The target was an archaeal HIT domain-containing protein: MNCIFCKIVKKEIPAKIIFETEKSLAFMDAFPLAKGHSLVVTKTHYEKVQDISKEDNADLFETVRRTISKVDKITDATLLAVHNGKQSGQEVPHVHVHLIPRSSEDSAGPVHSMFPNPPQLSDKDIQTIYEKLKES

The starting binder was a nanobody, numbered here sequentially: QVQLVQSGGGLVQAGGSLRLSCAASVRIEYMLRVGWYRQAPGKQRELVADINFDDEINYADSGKGRFTISRDNAKNTVYLQMNRLKPEDTAVYYCHASWISWGRRSAWGQGTQVTVSS

Predicted starting complex, target first:
Amino acid sequence: MNCIFCKIVKKEIPAKIIFETEKSLAFMDAFPLAKGHSLVVTKTHYEKVQDISKEDNADLFETVRRTISKVDKITDATLLAVHNGKQSGQEVPHVHVHLIPRSSEDSAGPVHSMFPNPPQLSDKDIQTIYEKLKES
Amino acid sequence: QVQLVQSGGGLVQAGGSLRLSCAASVRIEYMLRVGWYRQAPGKQRELVADINFDDEINYADSGKGRFTISRDNAKNTVYLQMNRLKPEDTAVYYCHASWISWGRRSAWGQGTQVTVSS
């Protein structure tokens, strides 16, 4: 499998590792959006969050929690983001959680600024979508 | 933020050799692809060779067997060795790298003239 995160997990490509657990690895992003921008990845190759086993998912978010304590040394606020699926912006098909330090002076907007034209939905539209989301 | 600085190139007689260098401001082992394109007068820019993070190499047919791409991760540098040069190899050669940083990103080097006289 030709996955850069799998190679980093196997130590075949060097990375600046921040924290490591049995199932997860936290390391600095090589092309950071902000000083201290970090990634937490699953050690097992999963493409999407819903594909992660229960045990590995629990390990992943515990690793995220502990890594944020380290990342918050840069600023007092961290943006957590996961691109889940190609259409959401996932360019590497391996689950990775971005930890991006934020400050009042960084000129970046909140996530909703990416969506300047939210939809206007009728009550019928909302009910239809709701029923679809509740289906098992 | 990624800078690619090229060196090498120049005037050479047909049958001669040149080595192009491209030094990156960041570690090149993280690049999806890094390599060389060329643009001859009046032509579109075209791939010459590239190499990915897993050492998989593509060569365009025009230079296959004569050109060799390699990289030195310790120096953050990619090389294009061009042997048995022909006048049709005359072009501006551009280093190009692509990587992932909140989307797919890329950068170009400044360009290096290669002129092969007959």

All structures and effects of sequence changes were inferred from computational predictions, not measured.

## Mutant 1

The first mutant carried p.Tyr30Leu + p.Trp99Phe + p.Arg104Lys, shrinking one side chain in the binder's CDR1 loop and two in CDR3. The starting design, serving as template, had no reliable placement on the target, so its contacts were unknown. The combination was predicted to be harmful. The mutant could not be placed either, leaving no structural explanation.

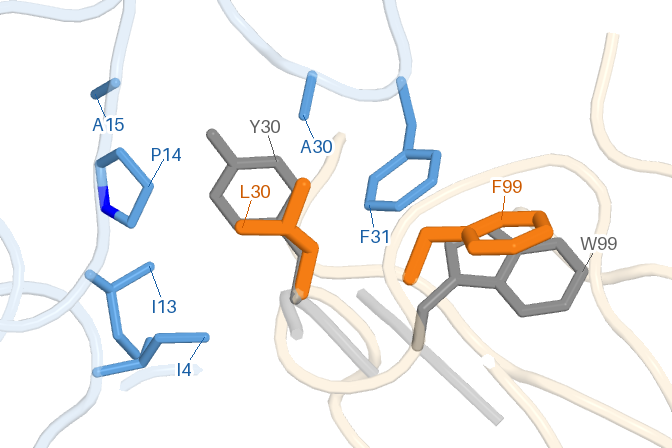
Changes p.Tyr30Leu + p.Trp99Phe, with old side chains gray, new ones orange, and target residues including Ile13 and Phe31 blue. Only one of the repeated predictions is pictured each time, with dashes for its possible hydrogen bonds; the description keeps to bonds found in a majority of the models.

## Mutant 2

Next, p.Tyr30Asn + p.Phe53Tyr put a small amide in CDR1 and added a hydroxyl in CDR2, at positions without known partners. Affinity was expected to fall. No dependable pose emerged to show why.

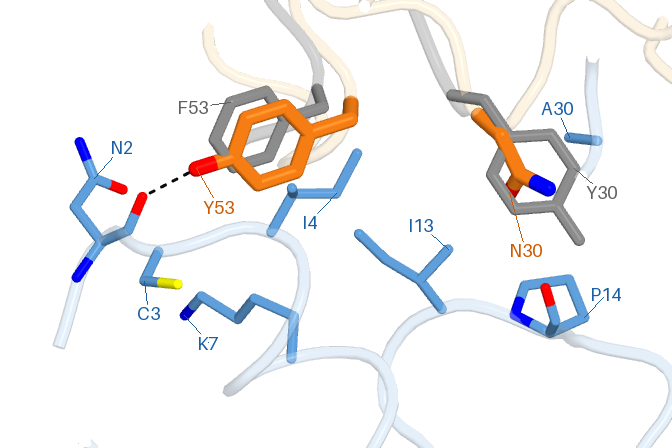
Changes p.Tyr30Asn + p.Phe53Tyr with target Cys3, Ile4, Lys7 and Ile13.

## Mutant 3

In p.Phe53Tyr + p.Ser101Tyr + p.Trp102Ile, the same hydroxyl accompanied a shift of aromatic bulk within CDR3 of the unplaced template. This set was predicted to reduce affinity, and its contacts remained unresolved.

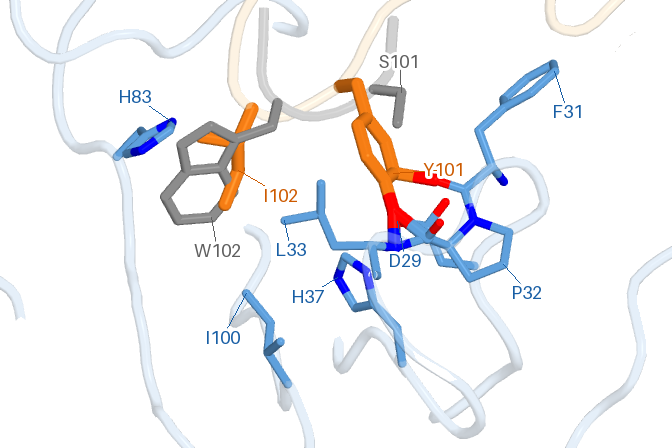
Changes p.Ser101Tyr + p.Trp102Ile with target Phe31, Leu33 and His83.

## Mutant 4

The changes p.Tyr30His + p.Asn52Thr + p.Ser101Thr exchanged one polar residue in each binding loop, none with established contacts. They were predicted to be harmful, again without an interpretable interface.

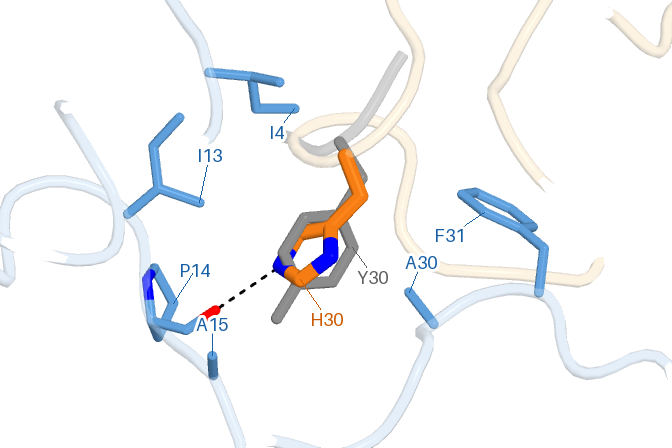
Change p.Tyr30His with target Ile13, Ala30 and Phe31.

## Mutant 5

With p.Tyr30Lys + p.Gly103Asp, opposite charges replaced two neutral binder residues whose surroundings were unknown. Reduced affinity was expected. The placement stayed uncertain, and the starting design remained the template.

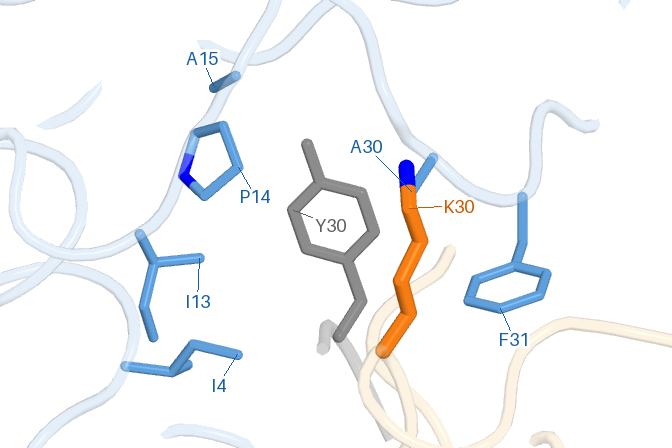
Change p.Tyr30Lys with target Ile4, Ile13 and Phe31.

## Mutant 6

The pair p.Tyr30Leu + p.Ile100Glu removed a ring from CDR1 and put an acid in CDR3, again at positions without known partners. It was predicted to be helpful and became the template.

A credible pose now appeared. Binder Leu30 rested against target Ala30 and Phe31, while binder Glu100 touched target Val92 and hydrogen-bonded to the target's His96 and Glu91 backbone. A carboxylate can accept bonds from both histidines and backbone amides, which plausibly anchored the loop. Leucine had also appeared in mutant 1, hinting that glutamate mattered, but neither change was tested alone.

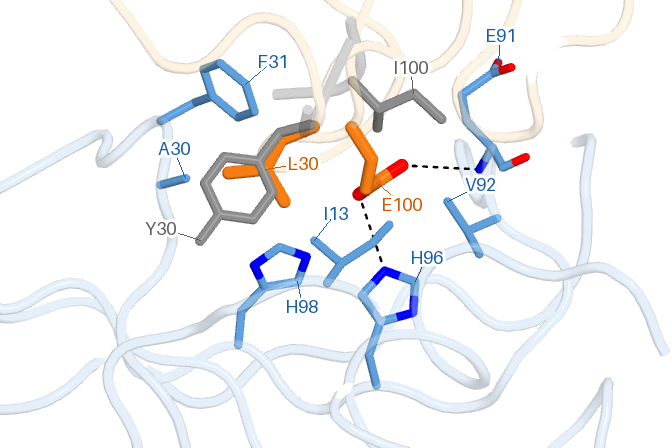
Changes p.Tyr30Leu + p.Ile100Glu with target Phe31, Glu91, Val92 and His96.

## Mutant 7

The set p.Arg27Met + p.Asp54Thr + p.Glu100His replaced three charged binder residues. Arg27 had hydrogen-bonded to the backbone of target Pro14, Asp54 had bonded to target Asn2 and formed a salt bridge with Lys7, and Glu100 had engaged target Glu91, Val92 and His96. A large loss of affinity was predicted. The pose became unreliable, probably because several polar attachments were disturbed together.

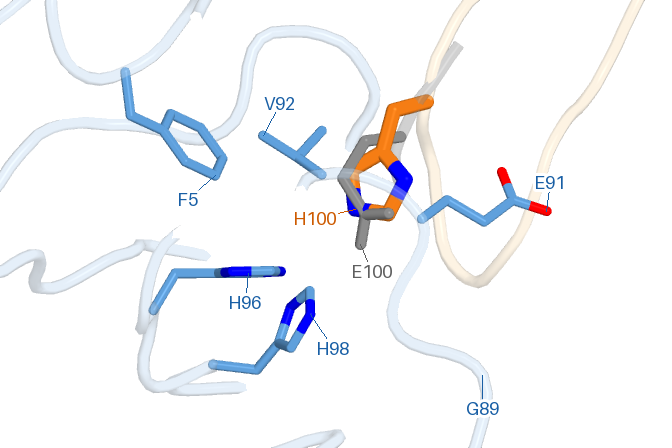
Change p.Glu100His with target Glu91, Val92, His96 and His98.

## Mutant 8

Before p.Leu30Phe + p.Phe53Glu, binder Leu30 lay against target Ala30 and Phe31, and binder Phe53 against target Asn2, Cys3, Ile4 and Lys7. The pair was predicted to be harmful. No trustworthy pose remained. The new ring may have fitted poorly, or glutamate may have been a poor cover for the target's nonpolar Cys3 and Ile4.

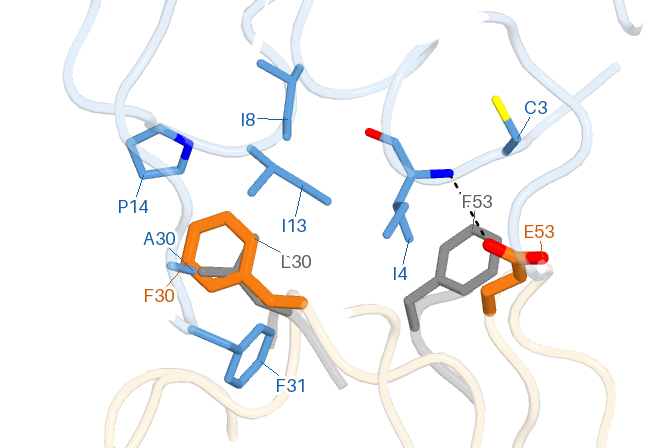
Changes p.Leu30Phe + p.Phe53Glu with target Cys3, Ile4 and Phe31.

## Mutant 9

The changes p.Phe53Tyr + p.Trp102Phe kept both binder positions aromatic. Phe53 had covered the target's N-terminal patch, and Trp102 had sat among target Leu33, Ala81, His83, His98 and Ile100. Expected to enhance affinity, both changes were carried forward.

Binder Phe102 kept the same neighbours, and Tyr53 retained target Cys3, Ile4 and Lys7. Binder Leu30 gained target Ile4, while some contacts with target Asn2 and Val92 disappeared. The smaller ring may have fitted its pocket more comfortably, but the contacts did not clearly explain the gain.

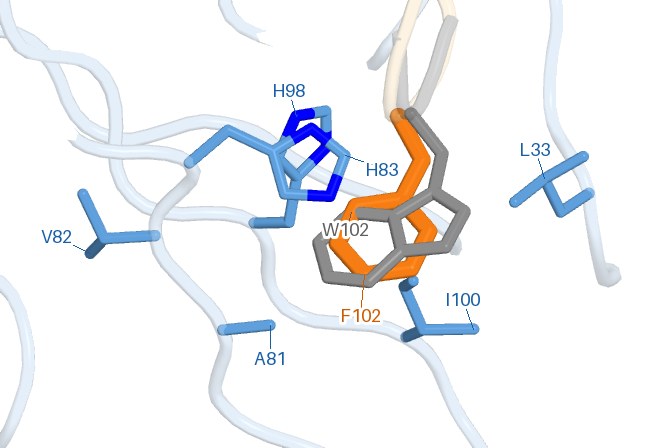
Change p.Trp102Phe with target Leu33, Ala81, His83, His98 and Ile100.

## Mutant 10

In p.Trp99Tyr + p.Phe102Tyr, tyrosines replaced binder Trp99, which leaned on target Phe31, and the pocket-filling Phe102. The result was predicted to be very harmful. Both new rings kept the old partners, so the contacts offered little explanation. One possibility was the cost of burying a hydroxyl in the partly nonpolar pocket without a compensating hydrogen bond.

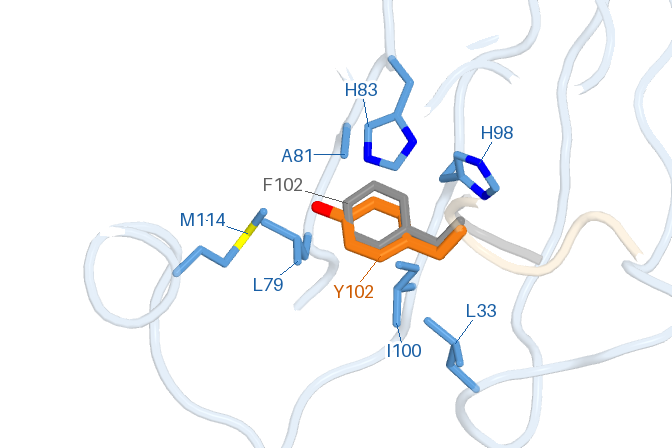
Change p.Phe102Tyr with target Leu33, Ala81, His98 and Ile100.

## Mutant 11

The pair p.Trp99Ile + p.Gly103Asn altered the binder's ring against target Phe31 and a glycine that only grazed target His83, Gly89 and Glu91. Affinity was expected to drop sharply. The binder could no longer be placed with confidence, perhaps because CDR3 needed aromatic packing, glycine's backbone freedom, or both.

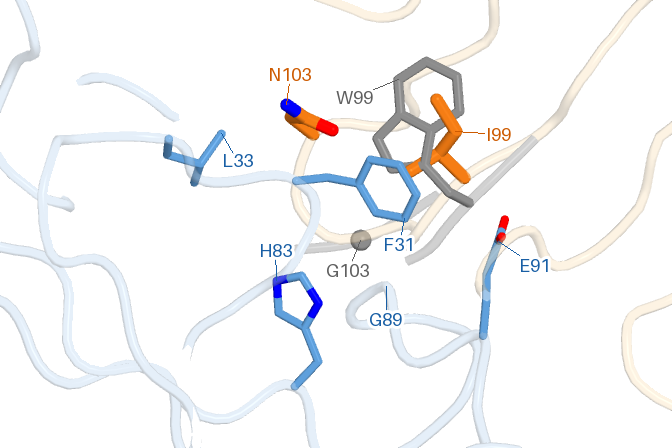
Changes p.Trp99Ile + p.Gly103Asn with target Phe31, His83 and Glu91.

## Mutant 12

Before p.Ser101Gly + p.Arg105Asn, binder Ser101 hydrogen-bonded to the backbone of target Phe31, and binder Arg105 brushed target Leu33. These changes were predicted to reduce affinity greatly.

Binder Gly101 lacked that bond and only skimmed target His83 and His98. Binder Asn105 bonded to target Glu91, but Leu30 lost target Ile4 and Ile13. Removing the serine may have loosened the loop more than new contacts could offset.

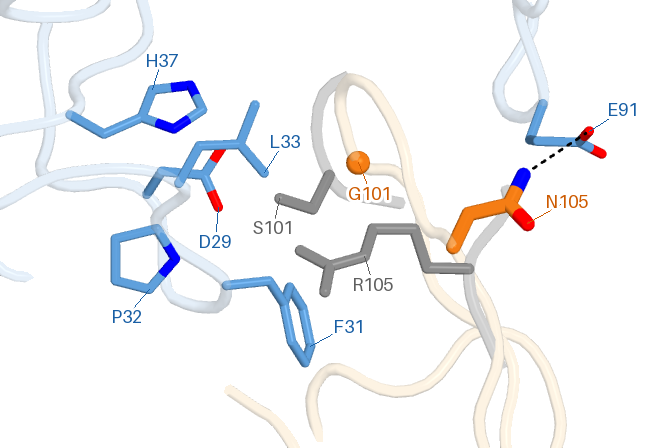
Changes p.Ser101Gly + p.Arg105Asn with target Phe31, Leu33 and Glu91.

## Mutant 13

The set p.Arg27Tyr + p.Met31Phe + p.Trp99Phe involved binder Arg27, which touched target Pro14 and bonded to its backbone, and binder Met31 and Trp99, both against target Phe31. Enhanced affinity was predicted, making this the new template.

Binder Tyr27 lay on target Pro14 without the hydrogen bond, and both new phenylalanines met target Phe31. Binder Tyr53 and Asp54 lost packing against target Lys7, although the Tyr53 backbone gained a bond to it. Aromatic rings pack well against proline and other rings, a plausible benefit that could not be assigned to any single change.

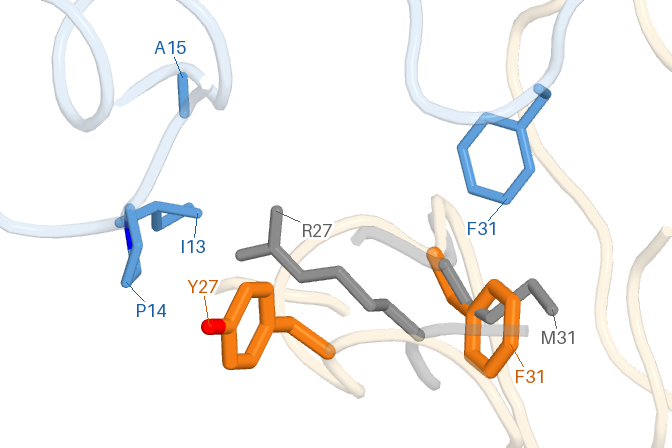
Changes p.Arg27Tyr + p.Met31Phe with target Pro14 and Phe31.

## Mutant 14

With p.Phe99Ser + p.Glu100Asp, two binder side chains became shorter. Phe99 had touched target Phe31, while Glu100 had bonded to the target's Glu91 backbone, His96 and His98. The pair was predicted to be strongly harmful.

Binder Ser99 still met target Phe31, but Asp100 hardly reached target Glu91, and binder Ser101 lost its bond to the target backbone. Aspartate preserved the charge, suggesting that glutamate's reach mattered, although the missing ring could also have contributed.

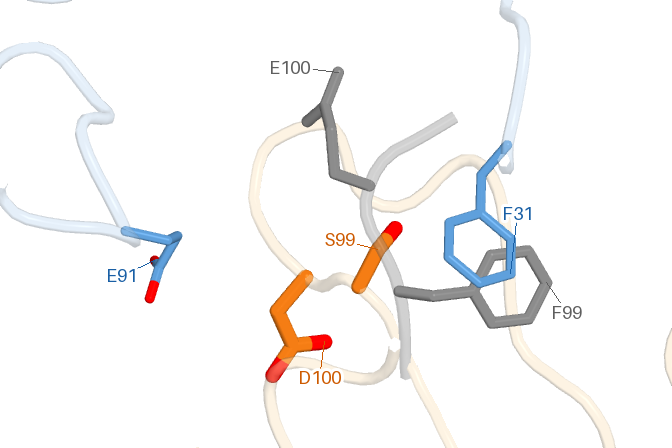
Changes p.Phe99Ser + p.Glu100Asp with target Phe31 and Glu91, the old binder overlaid on the new pose.

## Mutant 15

The changes p.Tyr53Leu + p.Ser101Phe replaced the binder's ring on target Cys3 and Ile4 and its serine bonded to the backbone of target Phe31. Much lower affinity was expected. No reliable pose survived. Phenylalanine may have crowded a site suited to a small hydroxyl, and leucine may have covered the N-terminal patch less well.

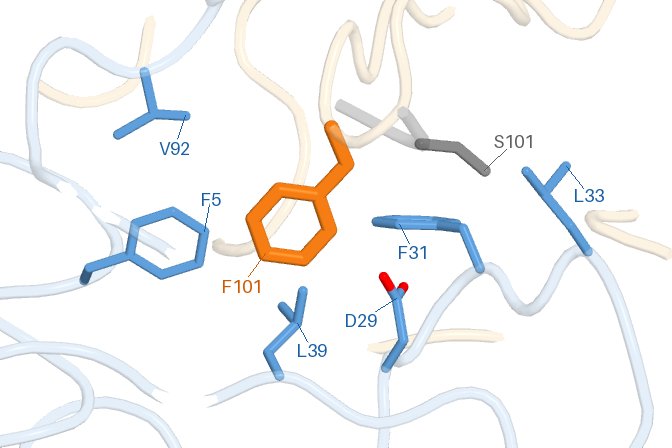
Change p.Ser101Phe overlaid on the template's pose, with target Asp29, Phe31 and Leu33.

## Mutant 16

In p.Leu30Phe + p.Phe99Leu, two binder positions traded side chains. Both had touched target Phe31, and Leu30 also met target Ile13. The swap was predicted to be very harmful. The placement became uncertain despite an unchanged composition, suggesting that shape at each position mattered beyond overall hydrophobicity.

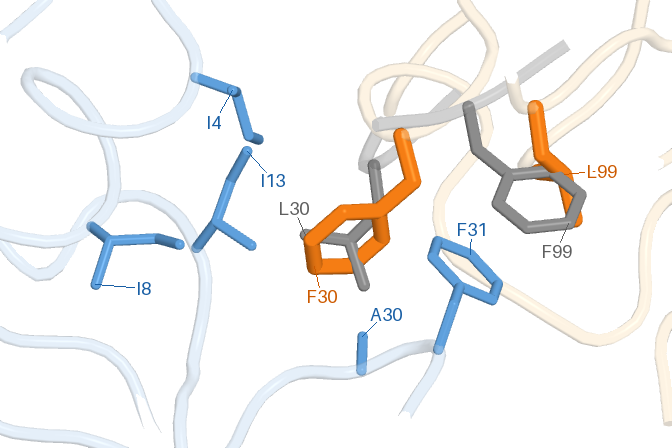
Changes p.Leu30Phe + p.Phe99Leu with target Ile13, Ala30 and Phe31.

## What the predictions favored

Mutant 13 was the best design, with a predicted affinity far better than the start's and an interface modelled with moderate confidence. It carried p.Arg27Tyr + p.Tyr30Leu + p.Met31Phe + p.Phe53Tyr + p.Trp99Phe + p.Ile100Glu + p.Trp102Phe.

Its sequence was: QVQLVQSGGGLVQAGGSLRLSCAASVYIELFLRVGWYRQAPGKQRELVADINYDDEINYADSGKGRFTISRDNAKNTVYLQMNRLKPEDTAVYYCHASFESFGRRSAWGQGTQVTVSS

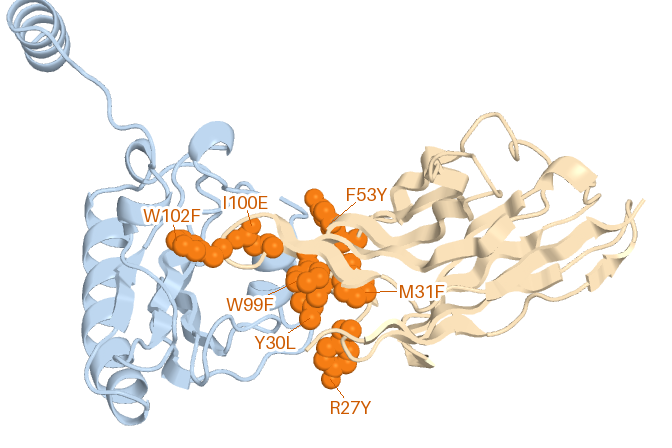
The final complex, with the target pale blue, the binder pale orange and side chains differing from the start as orange spheres.

In CDR3, the predictions favored a long acid at binder position 100 to reach the target's Glu91 backbone, His96 and His98, a small hydrogen-bonding serine at 101, and phenylalanine at 102 in the pocket around target Leu33, Ala81 and Ile100. Around target Phe31, they preferred a hydrophobic cluster of binder Leu30, Phe31 and Phe99, with Tyr27 on target Pro14. Near the target's N terminus, they favored an aromatic ring at binder position 53 and an acid at 54 to pair with target Lys7.

The changes to avoid were shortening or replacing binder Glu100, replacing Ser101, adding a hydroxyl at 102 or a side chain at 103, putting a ring at 30, and removing the ring at 53 or 99. Because every mutant combined changes, each of these preferences remained an inference.